An isoleucine on a strand of the target, a DUF2703 domain-containing protein from the Terrabacteria group, offered a nanobody both a hydrophobic side chain and backbone available for hydrogen bonding. All structures here, and all verdicts on whether a mutation changed binding, were computed rather than measured.

Target sequence: MEITFLYFEDCPSHEEALDRLREVLQEEGIESSIEMIRVETVEQAQDHCFVGSPTILVDGQDIISPSAGTRYGLACRVYALEDGRISPLPSREMIRRALRSALDHAHE

Starting nanobody: QLQLVESGGGLVQAGGSLRLSCTASGSAYLMGWFRQGPGKEREFVAVINTLDGTTYYVDSVKGRFTISRDNAKNTLYLQMNSLKSEDTAVYYCAAQTPSDFDKQYWGKGTRVTVSS

Co-folded model of the target and the binder:
Amino acid sequence: MEITFLYFEDCPSHEEALDRLREVLQEEGIESSIEMIRVETVEQAQDHCFVGSPTILVDGQDIISPSAGTRYGLACRVYALEDGRISPLPSREMIRRALRSALDHAHE
Amino acid sequence: QLQLVESGGGLVQAGGSLRLSCTASGSAYLMGWFRQGPGKEREFVAVINTLDGTTYYVDSVKGRFTISRDNAKNTLYLQMNSLKSEDTAVYYCAAQTPSDFDKQYWGKGTRVTVSS
């Protein structure tokens, strides 16, 4: 399992999002390392297909699929939560679901 | 506590326009609009990130609705054009502050009725 964490320093939520990711990994007993990518320029954002900060990839797949037509750039990302709220970072449950889905694929 | 007060709702004929406003009592990081139609659950409409101005819309309103913000006045706007009967709803302002990303504040709502 490959885990990638992409962020833009100016957006305020990435530290808390990383803490959530580490907490969920520990809870699920997953020992994968996290590849950290600091995105600083529009060119880097395009090279990484970066839709906004923070982005979490599990085996190259975004844990929440971006809307069609979402542009790459230095943006602060918005997540729609399961309970109908908006948030600048993914919920623990969004992260957990993506990690469990990736584990299920590894057993196939 | 952040307080949100909406205004601008009313009765409008299909194809018409309305502009909703939401004034916040303090600074917010995310501000947005949700709506609840008759017999439906509350749904996301649009959000703006006040730091960088990035916007997101539900697909059914893209090209018709525009979210914007006046940071100096702590006021959020929703310009609604080409209104359809399915846009009839109570529209709620929502906001988050950077002090607690898990807490979302809601206004009381403003009613929009689109007649044919």
């Amino acid at each position: 399992m490959e885990i990638t964490f992409l962020y833009f320093e100016d957006c305020p939520s990435h530290e808390e999002a990383l803490d959530r990711l580490r907490e969920v990994l520990q809870e699920e007993g997953i020992e994968s390392s996290i590849e950290m990518i600091r995105v600083e320029t529009v060119e880097q954002a395009q090279d990484h297909c970066f839709v906004g900060s923070p982005t979490i990839l599990v085996d190259g797949q975004d844990i929440i699929s971006p809307s069609a037509g979402t542009r790459y750039g230095l943006a602060c990302r918005v997540y729609a939560l399961e309970d109908g709220r908006i948030s600048p970072l993914p919920s623990r449950e969004m992260i957990r679901r993506a990690l469990r889905s990736a584990l299920d694929h590894a057993h196939e | 506590q952040l307080q949100l007060v909406e205004s601008g709702g009313g009765l409008v004929q299909a194809g018409g326009s309305l502009r909703l406003s939401c004034t916040a009592s303090g600074s917010a990081y995310l501000m947005g609009w949700f709506r609840q139609g008759p017999g439906k659950e509350r749904e996301f409409v649009a959000v703006i990130n006040t730091l960088d101005g990035t916007t997101y819309y539900v697909d059914s309103v893209k090209g018709r609705f525009t979210i914007s913000r006046d940071n100096a006045k702590n006021t959020l706007y929703l310009q609604m054009n080409s209104l359809k009967s399915e846009d009839t709803a109570v529209y709620y302002c929502a906001a988050q502050t950077p002090s607690d990303f898990d807490k979302q504040y809601w206004g009381k709502g403003t009613r929009v009725t689109v007649s044919s």

Numbering ran sequentially along each chain, without an antibody scheme. That isoleucine, target Ile86, formed a nonpolar patch with Val78 and Pro88, flanked by a loop carrying Cys76 and a helix running from Pro12 through Arg20. The binder initially gathered Leu30, Phe34, Phe44 and Val47 around the isoleucine, while its Tyr29, Phe101 and Asp102 reached the helix. Every mutation was made in the binder, on the best design so far, called the template.

The p.Gln104Tyr variant showed improved predicted binding and became the template. Glutamine had rested against target Arg85 and hydrogen-bonded to the Ile86 backbone. Tyrosine kept that bond and also packed against Ile86, probably a good use of a ring bearing a polar tip, although binder Phe34 and Val47 lost touch with that residue.

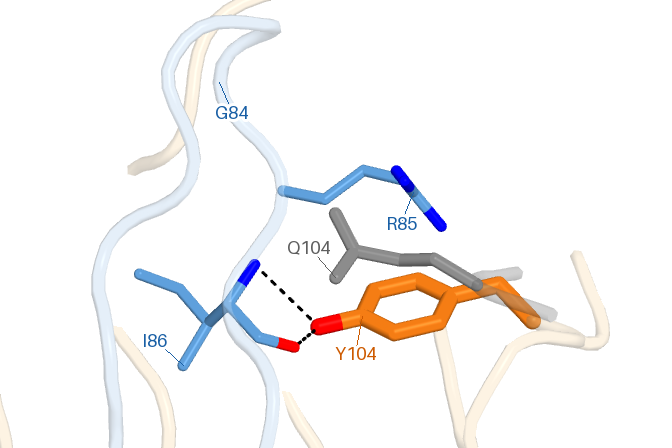
The p.Gln104Tyr site, with the old side chain gray, the new one orange, and target Gly84, Arg85 and Ile86 blue. The close-ups each come from a single predicted structure, whose polar contacts are dashed; the description keeps to bonds found in a majority of the models.

Predicted affinity after p.Asn49Phe + p.Thr54Ser stood about level with the template's, so neither was kept. Asparagine had only grazed target Cys76, whereas phenylalanine covered Cys76, Arg77, Val78 and Pro88, and serine brushed Ala75. Losses elsewhere may have offset this: binder Leu30 left target Val78 and Pro88, and binder Phe101 left target Pro12.

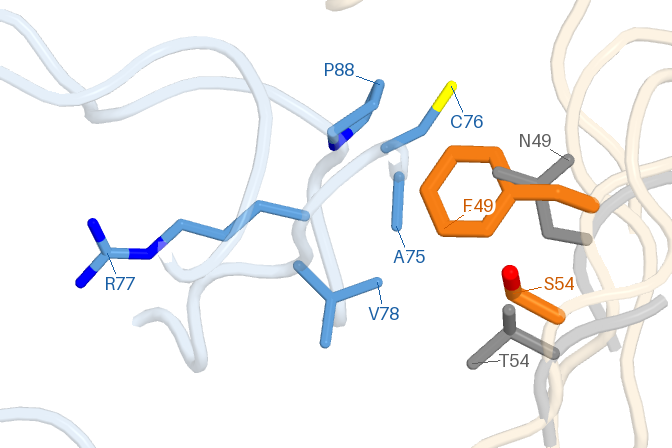
Mutations p.Asn49Phe + p.Thr54Ser beside target Ala75 through Val78 and Pro88.

Under p.Thr54Ser + p.Pro98Leu, modelled binding was better, and both were carried forward. Neither original residue had made lasting contact. Leucine now lay against target Pro12, while serine skimmed Cys76. Covering the proline's nonpolar ring was a plausible benefit, but neither mutation was tested alone.

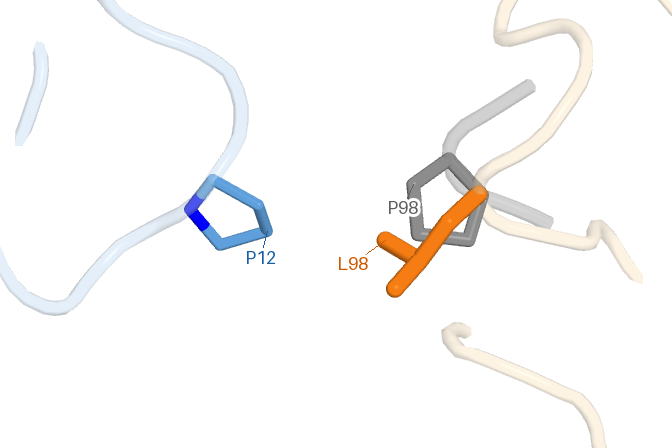
Mutation p.Pro98Leu beside target Pro12.

In a word, the prediction for p.Phe101Leu was worse. Phenylalanine had spanned target Pro12, Ser13, Pro88 and Leu89, but leucine reached only Glu16 and Leu89. In this template, the smaller side chain apparently bridged helix and loop less well.

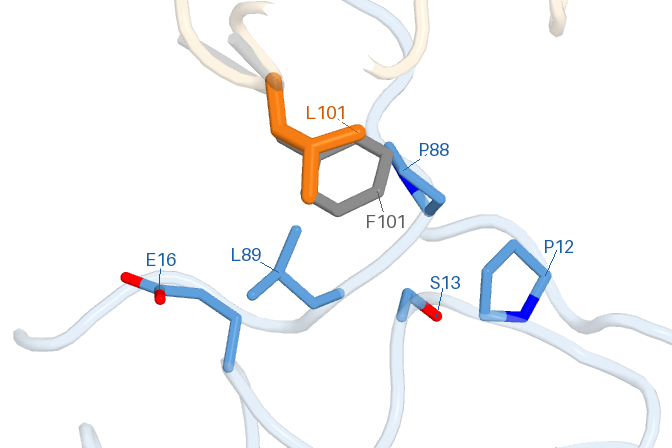
Mutation p.Phe101Leu among target Pro12, Ser13, Glu16, Pro88 and Leu89.

At a glance, p.Phe101His seemed to hurt predicted binding badly. The complex could not be modelled reliably, leaving no new contacts to interpret. A more polar ring may have been a poor partner for the target prolines and leucine that phenylalanine had touched.

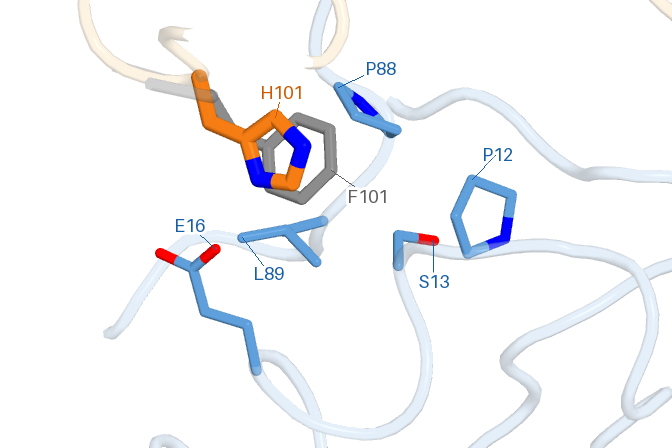
Mutation p.Phe101His among target Pro12, Ser13, Glu16, Pro88 and Leu89.

The p.Asn49Met + p.Gln96Met variant showed essentially unchanged computed binding and was set aside. Binder Met49 traded asparagine's faint touch on target Cys76 for packing against Val78, while binder Met96 met target Pro88 as glutamine had. Even a new hydrogen bond from binder Tyr56 to the target's Cys76 backbone brought no clear advantage.

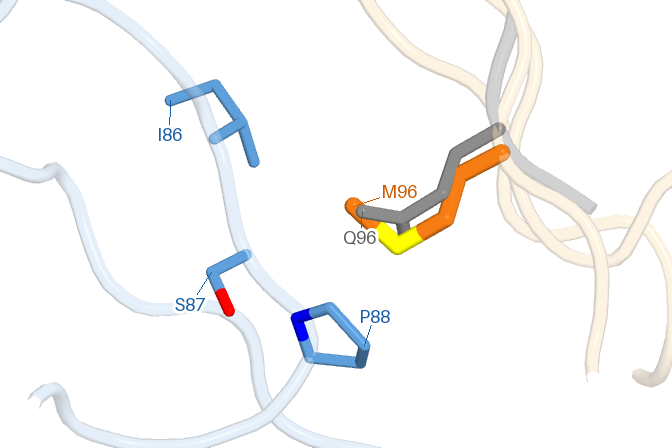
Mutation p.Gln96Met beside target Ile86, Ser87 and Pro88.

Expected affinity after p.Leu30Tyr + p.Asp102Glu fell below the template's. Tyrosine retained leucine's contact with target Val78, adding Pro88 and a hydrogen bond to the Arg77 backbone. Glutamate, like aspartate, formed a salt bridge with target Arg20 and a backbone hydrogen bond to Arg85, while sitting near the similarly charged Glu16. These contacts neither explained the decline nor singled out either mutation.

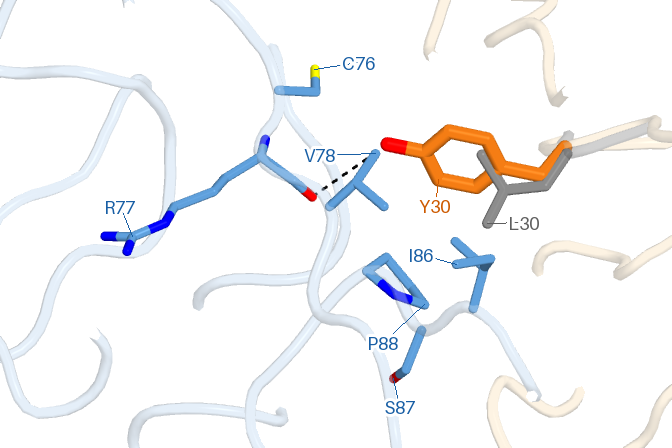
Mutation p.Leu30Tyr with target Cys76 through Val78 and Ile86 through Pro88.

Under p.Tyr29Glu, predicted binding was far worse. Tyrosine had leaned on target Pro12 and Pro88, and the variant yielded no trustworthy arrangement. Aromatic faces pack well against prolines, so a flexible, charged side chain probably sacrificed that fit while being costly to bury.

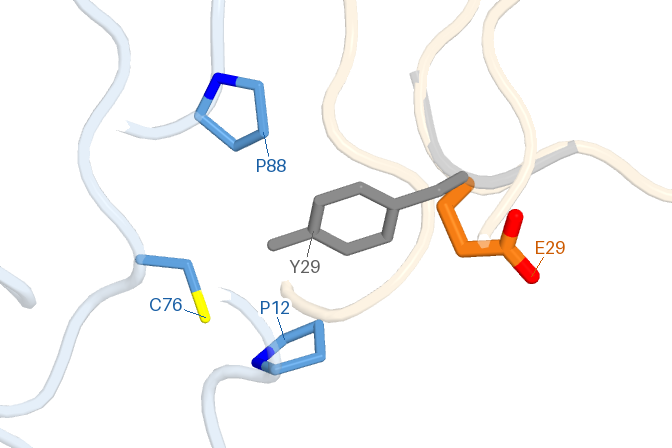
The p.Tyr29Glu variant laid onto the template's pose, with target Pro12, Cys76 and Pro88.

The computed verdict on p.Asn49Phe, in a word, was better, and it entered the template. A marginal touch on target Cys76 again became packing across Cys76, Arg77, Val78 and Pro88, suggesting that a broad nonpolar ring suited this surface. Binder Leu30 and Val47 also picked up target Ile86. This design differed from the earlier, neutral Phe49 variant only by binder Leu98, so the ring's value may have depended on its surroundings.

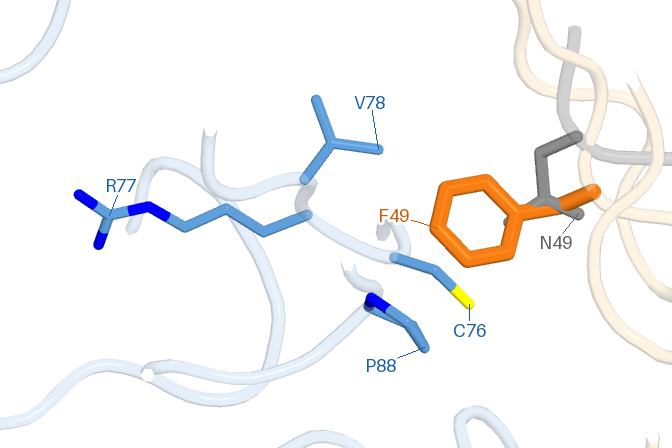
Mutation p.Asn49Phe beside target Cys76, Arg77, Val78 and Pro88.

Revisited on this template, p.Phe101Leu seemed neutral for predicted binding and was not adopted. Leucine preserved phenylalanine's contacts with target Ser13, Glu16 and Leu89, losing only Pro88, while binder Tyr29 gained target Ser13. Less packing was surrendered than before, which could explain the tolerance.

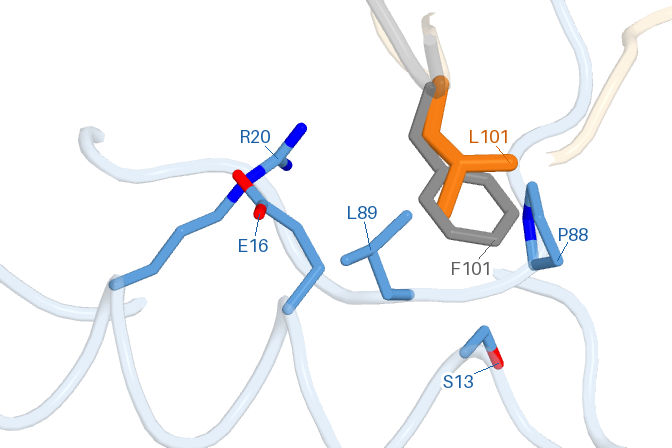
Mutation p.Phe101Leu among target Ser13, Glu16, Arg20, Pro88 and Leu89.

The p.Tyr29Gly + p.Tyr104Leu variant showed sharply reduced predicted binding and could not be placed with confidence. Glycine removed the ring that had met target Pro12 and Pro88. Leucine replaced the tyrosine that had touched target Arg85 and hydrogen-bonded to the Ile86 backbone. Either loss, or both, could have been responsible.

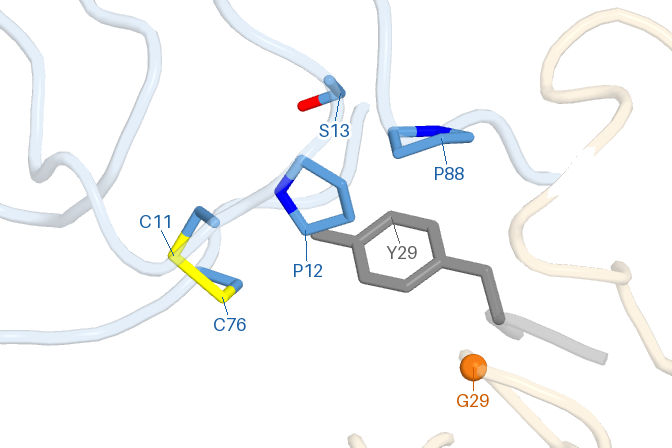
Mutation p.Tyr29Gly near target Cys11, Pro12, Ser13, Cys76 and Pro88.

Modelled affinity after p.Phe49Tyr + p.Asp52Phe stood below the template's. Tyrosine kept most of phenylalanine's contacts but exchanged packing on target Arg77 for a hydrogen bond to its backbone. Binder Phe52 pressed against target Asp10 and Cys76, where aspartate had only skirted Ala75 and Cys76. Burying a hydroxyl or crowding the target's acid might have been costly, but the effects were not separated.

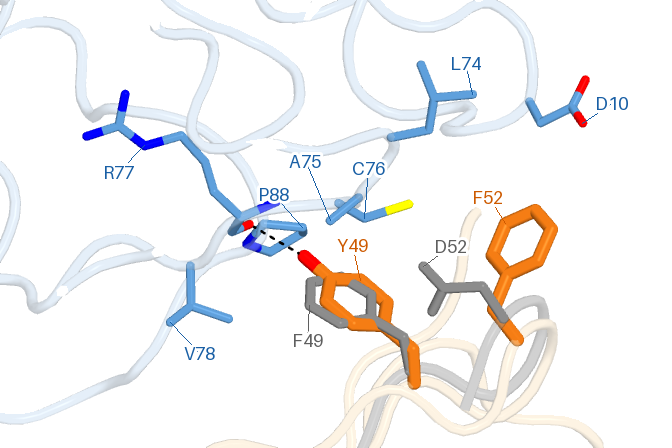
Mutations p.Phe49Tyr + p.Asp52Phe with target Asp10, Leu74 through Val78, and Pro88.

Under p.Ser54Met, computed binding was practically unaffected, and serine stayed. Methionine settled against target Ala75, whereas serine had lightly touched Ala75 and Cys76. Alanine's lone methyl group probably offered too little surface to reward a long, flexible partner.

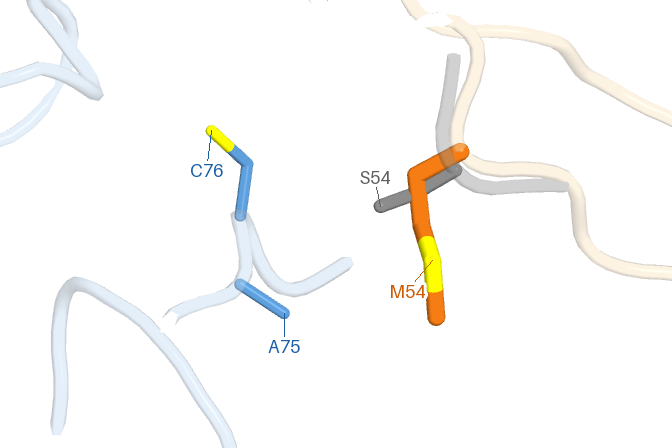
Mutation p.Ser54Met beside target Ala75 and Cys76.

One word summed up the prediction for p.Gln96Ile: better. It joined the template, although isoleucine, like glutamine, scarcely reached target Ile86 and Pro88. Elsewhere, binder Asp52 and Tyr104 gained packing on target Cys76 and Ile86, respectively. Binder Asp102 recovered its backbone hydrogen bond to target Arg85 but lost a salt bridge to Arg92. The benefit may therefore have been indirect, through the positioning of neighbouring residues.

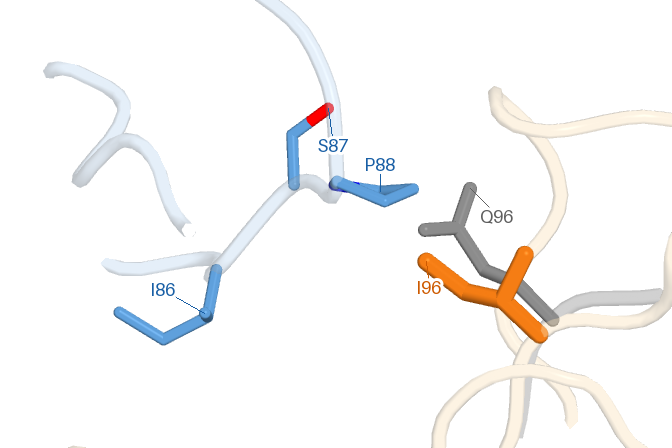
Mutation p.Gln96Ile beside target Ile86, Ser87 and Pro88.

On a quick reading, p.Phe49Ala seemed very damaging to predicted binding. Alanine just grazed target Cys76, abandoning Arg77, Val78 and Pro88, and binder Phe34 and Tyr104 lost their packing on target Ile86. Binder Leu30 took up some of the vacated surface but apparently could not replace the ring.

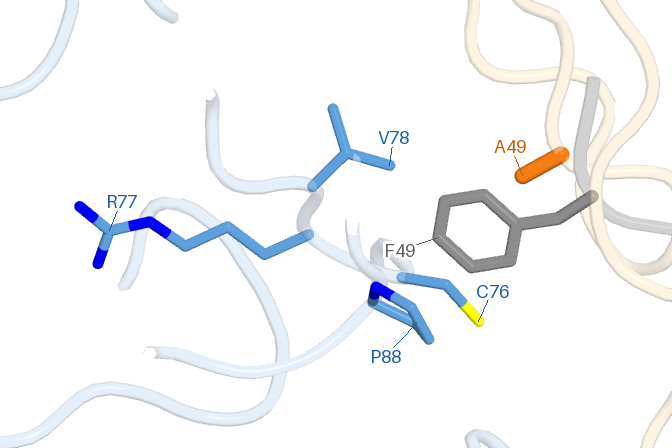
Mutation p.Phe49Ala beside target Cys76, Arg77, Val78 and Pro88.

The p.Phe49Ala + p.Phe101Leu variant showed greatly reduced modelled binding. Alanine again gave up the broad contact around target Val78, while leucine matched phenylalanine's contacts with Ser13, Glu16, Pro88 and Leu89. Given its effect alone, the alanine mutation probably accounted for most of the decline.

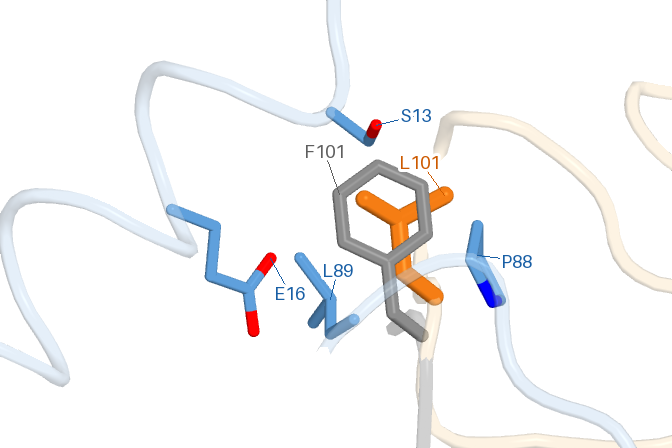
Mutation p.Phe101Leu among target Ser13, Glu16, Pro88 and Leu89.

Predicted affinity after p.Leu98Glu lay below the template's. Both side chains touched target Pro12, although binder Asp52 lost its packing on target Cys76. The surviving contact was probably less favorable, since a proline ring offers a carboxylate nothing in return for displaced water.

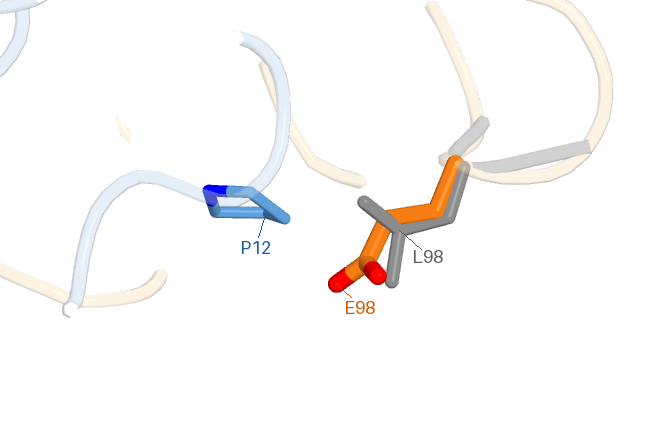
Mutation p.Leu98Glu beside target Pro12.

Under p.Phe101Trp, binding was expected to be worse. Tryptophan retained phenylalanine's target partners and added Pro12, while binder Asp52 stopped packing on target Cys76. The larger ring may have nudged the binder out of position, though the contacts alone did not establish why.

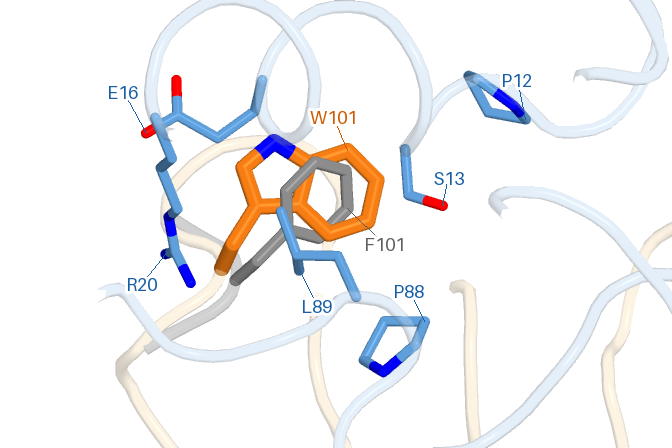
Mutation p.Phe101Trp among target Pro12, Ser13, Glu16, Arg20, Pro88 and Leu89.

The best design overall carried p.Asn49Phe + p.Thr54Ser + p.Gln96Ile + p.Pro98Leu + p.Gln104Tyr. It was predicted to bind far better than the starting nanobody, with a confidently modelled interface.

Final nanobody: QLQLVESGGGLVQAGGSLRLSCTASGSAYLMGWFRQGPGKEREFVAVIFTLDGSTYYVDSVKGRFTISRDNAKNTLYLQMNSLKSEDTAVYYCAAITLSDFDKYYWGKGTRVTVSS

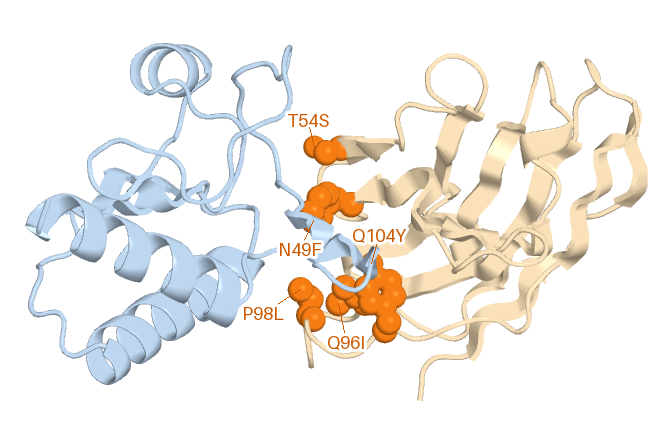
The final complex, with the target pale blue, the binder pale orange, and side chains differing from the start as orange spheres.

Taken together, the predictions favored aromatic rings fitted to the target's nonpolar surfaces: binder Phe49 across target Cys76 through Val78 and Pro88, binder Tyr29 against target Pro12 and Pro88, and binder Tyr104 on target Ile86, with a hydrogen bond to its backbone. Binder position 101, between the target's helix and Leu89, did most consistently well with phenylalanine, tolerating leucine in only one setting. In supporting roles, the preferred binder had hydrophobic Ile96 and Leu98, with Asp102 paired to target Arg20.

The predictions disfavored acids at binder positions 29 and 98, alanine at 49, and histidine or tryptophan at 101. Extra contacts were not enough in themselves, and the size and polarity of each side chain appeared to matter more.